# Side-chain swaps in an antibody against a DUF4248 protein

The target was a bacterial DUF4248 domain-containing protein: MEIEPRSYGKSELAMLYFPKSDPSAALKRLNRWIDNISELKLCLEECHTKKAAKYWSRKQVILITYYLGEP

The starting antibody Fv, with heavy (HC) and light (LC) chains each numbered sequentially: VH: QITLKESGPTLVKPTQTLTLTCSFSGFSINELTGGYGWIRQPPGKALEWLALILLEGLEFHTTSLKTRLTISKDTSKNQVVLTMTNMDPVDTATYYCARNDKDGKRNRFAFGIWGQGTTVTVSS VL: ELVLTQPPSVSAAPGQKVTISCSGSSSNRGFAGVSWYQQLPGTAPKLLIYDNNKRPSGIPDRFSGSKSGTSATLGITGLQTGDEADYYCGTFYVRTFQGVFGGGTELTVL

All structures and binding effects here were computed, and only experiments could confirm them.

## 1. HC N107R / LC F97E

HC N107 lay against target Y66 and hydrogen-bonded to its backbone, while LC F97 rested on target C43, E46 and K59. This candidate was a predicted regression from the starting design, which remained the incumbent. No reliable pose emerged, but replacing a packed ring with a charge may have been costly.

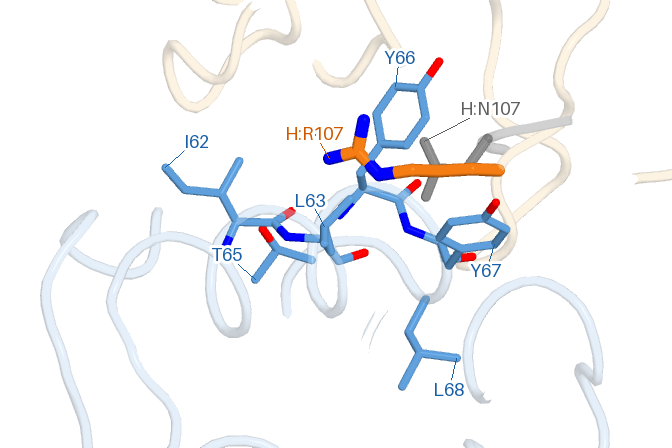
HC N107R overlaid on the earlier pose near target Y66 and Y67, with the old side chain gray, the new one orange and target residues blue. Only one of the repeated predictions is pictured each time, with dashes for its possible hydrogen bonds; the text goes by what most predictions agree on, which may be fewer bonds.

## 2. LC R95K/F97L

LC R95 formed a salt bridge with target E46, which LC F97 also touched. These swaps produced a computed loss in binding. The pose was uncertain; since lysine kept the charge, the missing ring seemed the likelier cause.

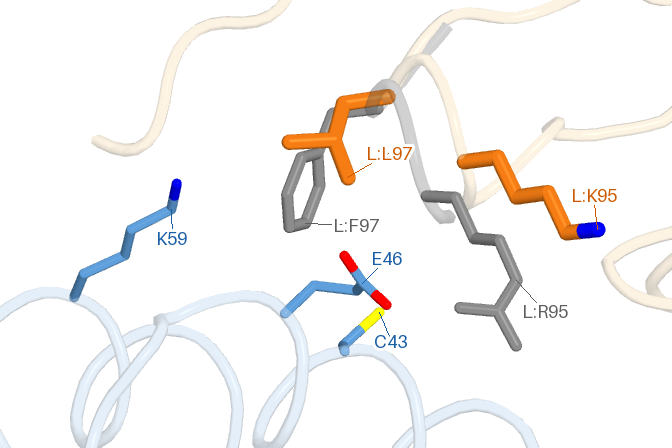
LC R95K/F97L overlaid on the earlier pose beside target C43, E46 and K59.

## 3. HC E31D/F109A

HC E31 had no stable contact, whereas HC F109 leaned on target E39, Y66 and Y67. Predicted affinity roughly equalled that of the incumbent, which was kept. Without a dependable pose, the tolerance for losing so large a side chain went unexplained.

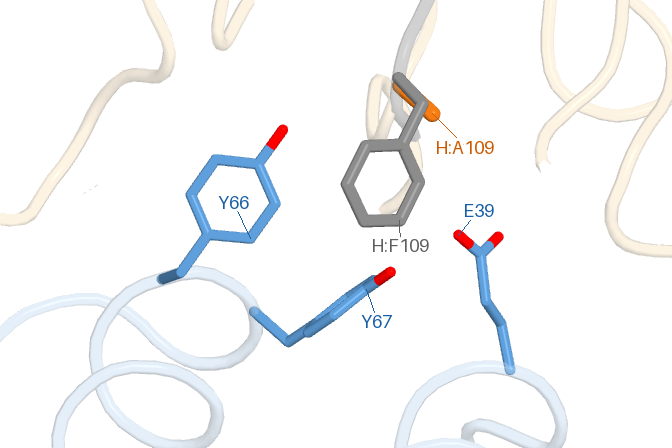
HC F109A with target E39, Y66 and Y67.

## 4. HC L58Y / LC F97W

HC L58 sat against target K59 and I62, and LC F97 against target C43, E46 and K59. Modelled binding deteriorated. The larger rings could not be placed reliably, though crowding around target K59 was plausible.

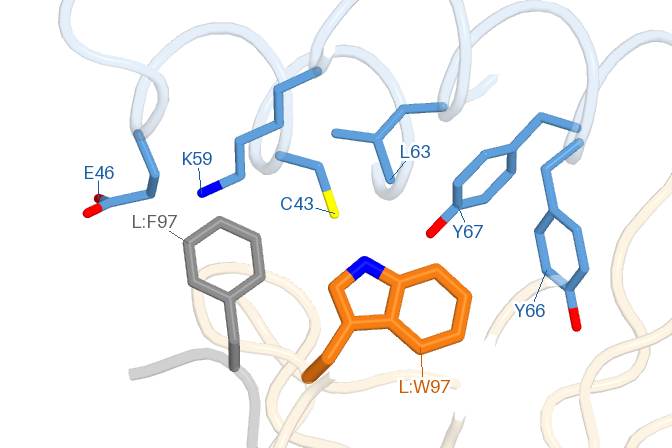
LC F97W with target C43, E46, K59 and L63.

## 5. HC L58Y / LC V94I

HC L58, beside target K59 and I62, now changed along with LC V94, which touched target L42 and C43. The pair was predicted to reduce affinity. No trustworthy pose resulted, but both swaps added bulk where room may have been limited.

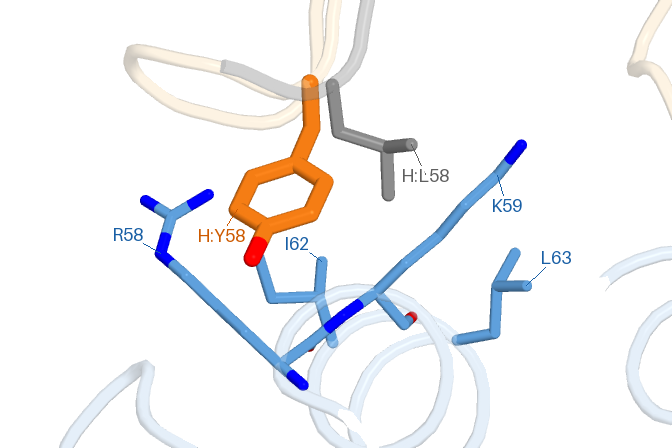
HC L58Y overlaid on the earlier pose near target K59, I62 and L63.

## 6. HC L32Y / LC F97R

HC L32 grazed target I3, T65, Y66 and E70, while LC F97 covered target C43, E46 and K59. Computed engagement fell below the incumbent's, and the geometry was unresolved. Arginine could in principle pair with target E46, but perhaps could not replace the ring's packing.

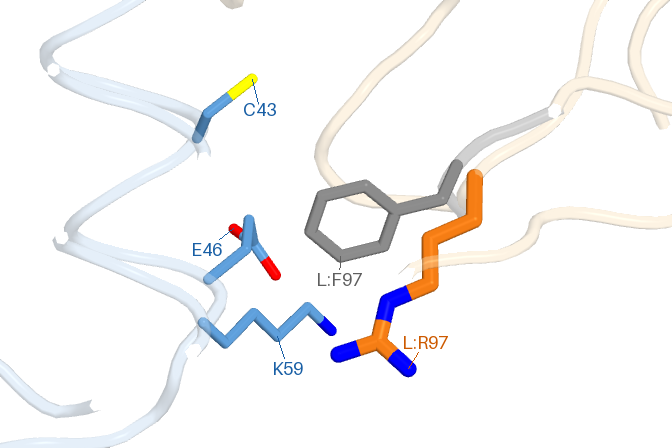
LC F97R overlaid on the earlier pose beside target C43, E46 and K59.

## 7. HC T33R/R108M

HC T33, in CDR-H1, only brushed target T65, Y66, G69 and E70. HC R108, in CDR-H3, was similarly loose against target I37 and E39. The candidate was a large predicted improvement and became the incumbent.

HC R33 formed salt bridges with target E2 and E70 and hydrogen-bonded to the backbone of target I3. HC M108 made a backbone hydrogen bond to target E39 and settled on target Y67, which HC F109 released. Matching acidic residues with a long cation and an aromatic ring with a flexible hydrophobe probably helped, although the two contributions could not be separated.

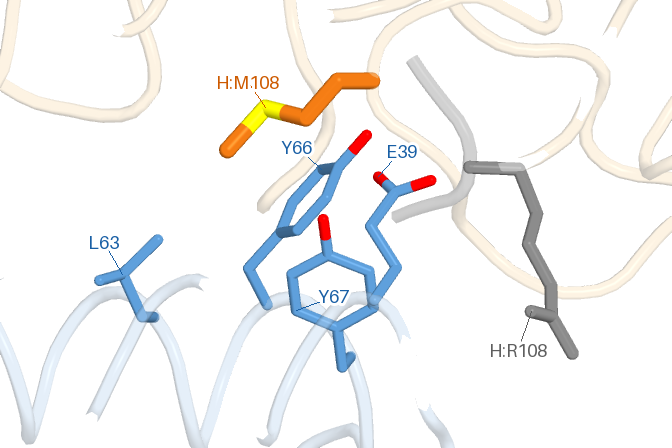
HC R108M with target E39, L63, Y66 and Y67.

## 8. HC N100D/R106Q

HC N100 hydrogen-bonded to target Y66, while HC R106 lay against that tyrosine and bonded to its backbone. Introduced into the incumbent, the swaps produced a predicted loss in binding. HC D100 kept the bond and added packing, but HC Q106 merely skimmed target Y67. Losing the arginine's hold may have outweighed the gain.

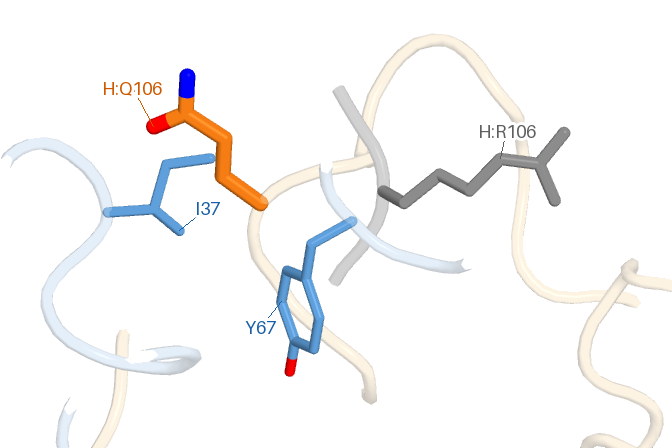
HC R106Q with target I37 and Y67.

## 9. HC E56H/N100M

HC E56 made a backbone hydrogen bond to target R58, and HC N100 bonded to target Y66. Computed affinity trailed the incumbent's. The pose shifted: HC H56 met target I62, HC M100 had no lasting contact, and HC R33 lost its bonds to target E2, I3 and E70. New contacts from HC K102 and K105 apparently did not compensate.

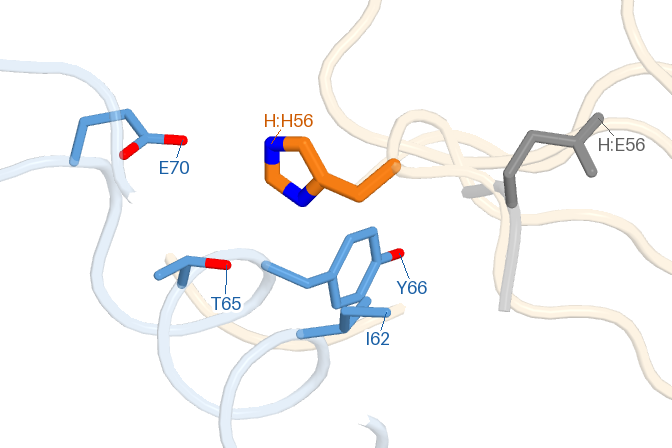
HC E56H with target I62, T65, Y66 and E70.

## 10. HC L32V / LC V94S

HC L32 had no persistent contact by now, and LC V94 touched target L42, C43 and E46. Modelled binding improved, and both swaps were carried forward.

HC V32 stayed unengaged, while LC S94 retained target L42 and C43. LC F92 gained target C43, HC E56 gained target I62, and LC A32 moved from target E39 to S38. The smaller serine may have let its neighbours settle closer, though it was never tested alone.

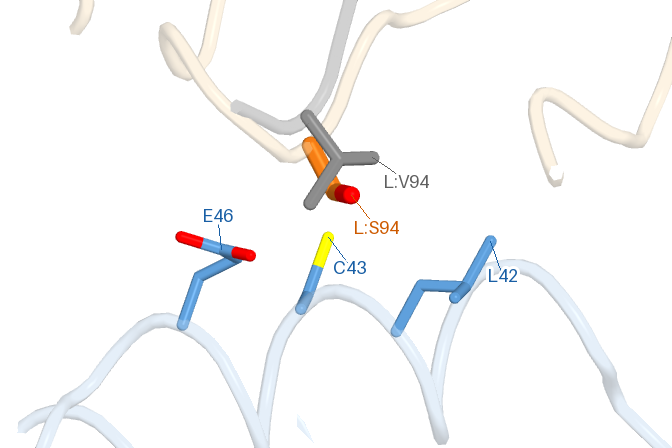
LC V94S with target L42, C43 and E46.

## 11. HC G57A/L58K

In CDR-H2, HC G57 lightly touched target R58, and HC L58 nestled among target K59, I62 and L63. The pair was predicted to reduce affinity sharply, and gave no reliable pose. Lysine probably suited neither the hydrophobic patch nor the nearby positive charges, and losing glycine may have strained the loop.

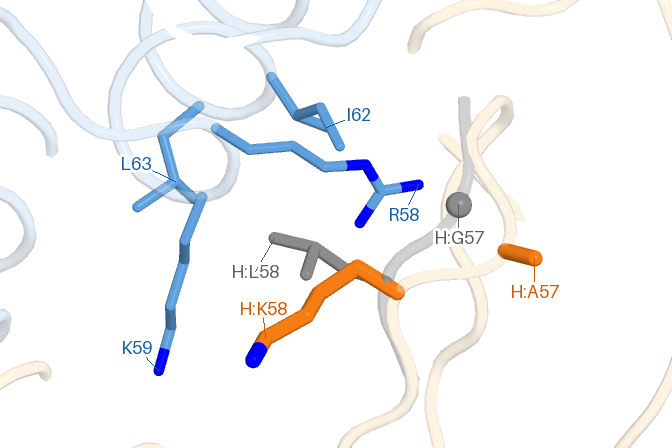
HC G57A/L58K overlaid on the earlier pose near target R58, K59, I62 and L63.

## 12. HC G34Y / LC F31V

HC G34 had marginal contact with target Y66, as did LC F31 with target L42. Predicted engagement declined. HC Y34 still only grazed target Y66, and LC V31 lacked stable contact. Despite gains elsewhere, HC N107 and M108 lost contacts with target Y66, suggesting that the added ring disturbed its neighbours.

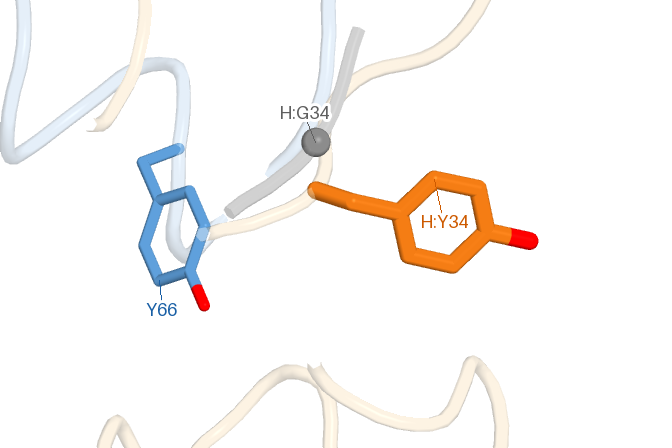
HC G34Y with target Y66.

## 13. HC G35R / LC F97H

HC G35 scarcely reached target Y66, while LC F97 still lay on target C43, E46 and K59. This was a large computed regression. No pose could be trusted, but arginine may not have fitted a glycine's space, and histidine offered a smaller, more polar ring.

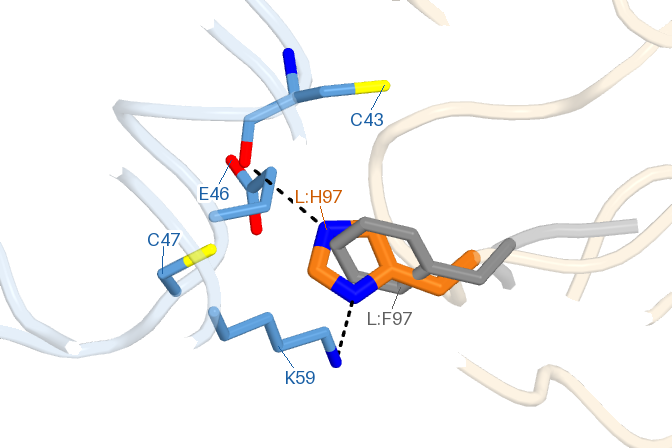
LC F97H with target C43, E46, C47 and K59.

## 14. HC N107S / LC R95K

HC N107 made a backbone hydrogen bond to target Y66, and LC R95 held target E46 through packing and a salt bridge. The swaps produced a predicted gain in binding and entered the incumbent.

LC K95 preserved both interactions, supporting the suspicion that LC F97L had hurt candidate 2. HC S107 only brushed target E39, Y66 and Y67, but HC R106 gained a hydrogen bond to the backbone of target N36. The smaller residue perhaps let CDR-H3 rearrange.

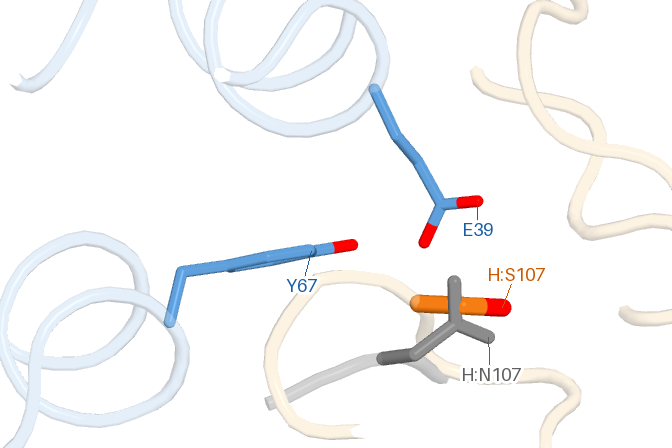
HC N107S with target E39 and Y67.

## 15. HC L55W / LC F97Q

HC L55 had no consistent partner, whereas LC F97 spanned target C43, E46 and K59. Expected affinity fell short of the incumbent's. HC W55 reached target I62 and LC Q97 hydrogen-bonded to target K59, but the phenyl ring's packing vanished, as did that of LC K95 on target E46. The new contacts seemed an inadequate trade.

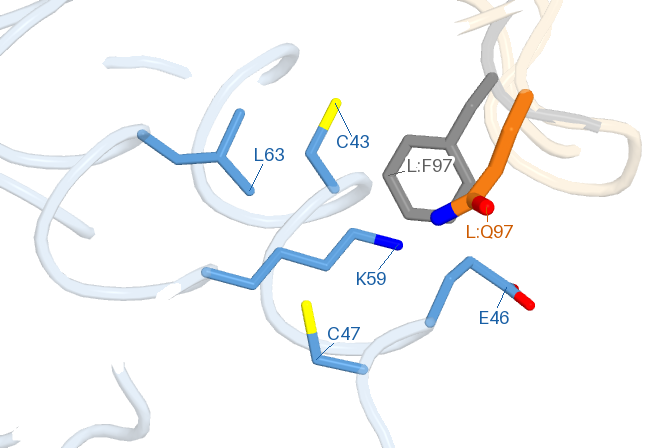
LC F97Q with target C43, E46 and K59.

## 16. LC F31R/A32L

In CDR-L1, LC F31 skimmed target L42 and LC A32 sat on target S38. Modelled binding weakened. LC R31 remained peripheral, and LC L32 pressed on target E39 and L42. LC F92 lost target C43, while HC R106 traded target N36 and I37 for Y66, so the bulkier leucine may have nudged the interface out of place.

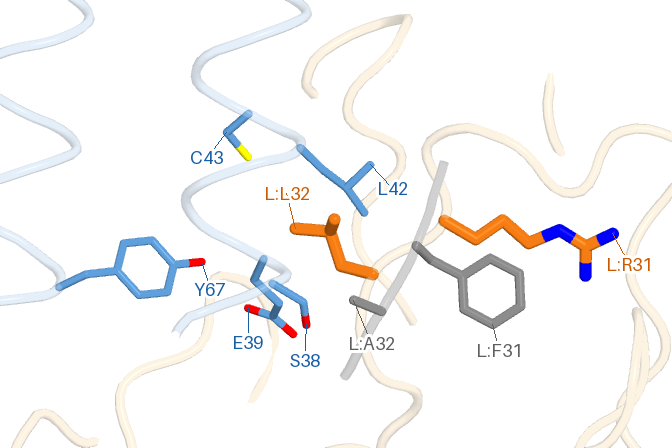
LC F31R/A32L with target S38, E39 and L42.

## 17. HC R106N / LC F97Q

HC R106 bonded to the backbone of target N36 and rested on target I37; LC F97 contacted target C43, E46 and K59. The pair was computed to lower affinity. HC N106 only grazed target I37 and Y67, LC Q97 again bonded to target K59, and LC K95 lost its salt bridge. Shorter reach and lost aromatic packing probably both mattered.

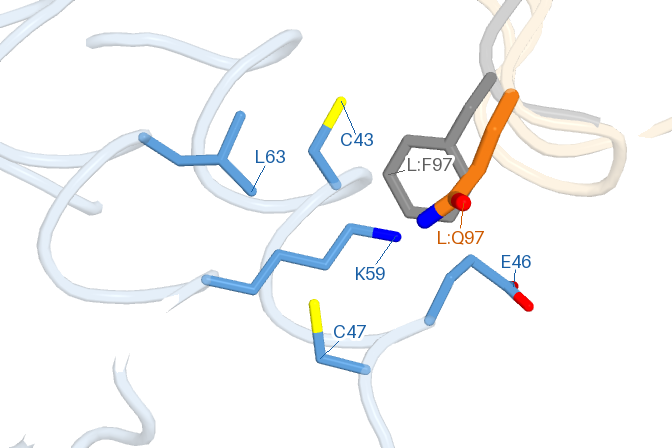
LC F97Q with target C43, E46, K59 and L63.

## What the target favored

Candidate 14 was the overall best, with far better predicted binding than the start. It carried HC L32V/T33R/N107S/R108M and LC V94S/R95K: VH: QITLKESGPTLVKPTQTLTLTCSFSGFSINEVRGGYGWIRQPPGKALEWLALILLEGLEFHTTSLKTRLTISKDTSKNQVVLTMTNMDPVDTATYYCARNDKDGKRSMFAFGIWGQGTTVTVSS VL: ELVLTQPPSVSAAPGQKVTISCSGSSSNRGFAGVSWYQQLPGTAPKLLIYDNNKRPSGIPDRFSGSKSGTSATLGITGLQTGDEADYYCGTFYSKTFQGVFGGGTELTVL

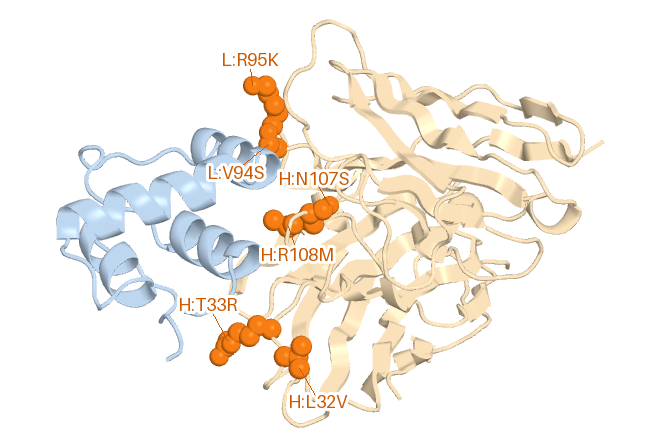
The final complex, with the target pale blue, the binder pale orange and side chains that differ from the start as orange spheres.

The predictions favored long, positive side chains at HC 33 and LC 95, paired with target E2 and E46, and arginine at HC 106 to reach target N36 and I37. Around target Y66, they favored hydrophobic HC L54 and M108, the latter also covering target Y67, plus a hydrogen bond from HC N100. Leucine at HC 58 suited target K59, I62 and L63, and phenylalanine at LC 97 suited target C43, E46 and K59, with LC F92 also on C43. The best design kept small residues at HC 107, LC 32 and LC 94.

The predictions argued against replacing LC F97 or HC L58, or enlarging the glycines at HC 34, 35 and 57, since every candidate that did so fared worse. Because swaps always came in pairs, each single-position preference remained an inference.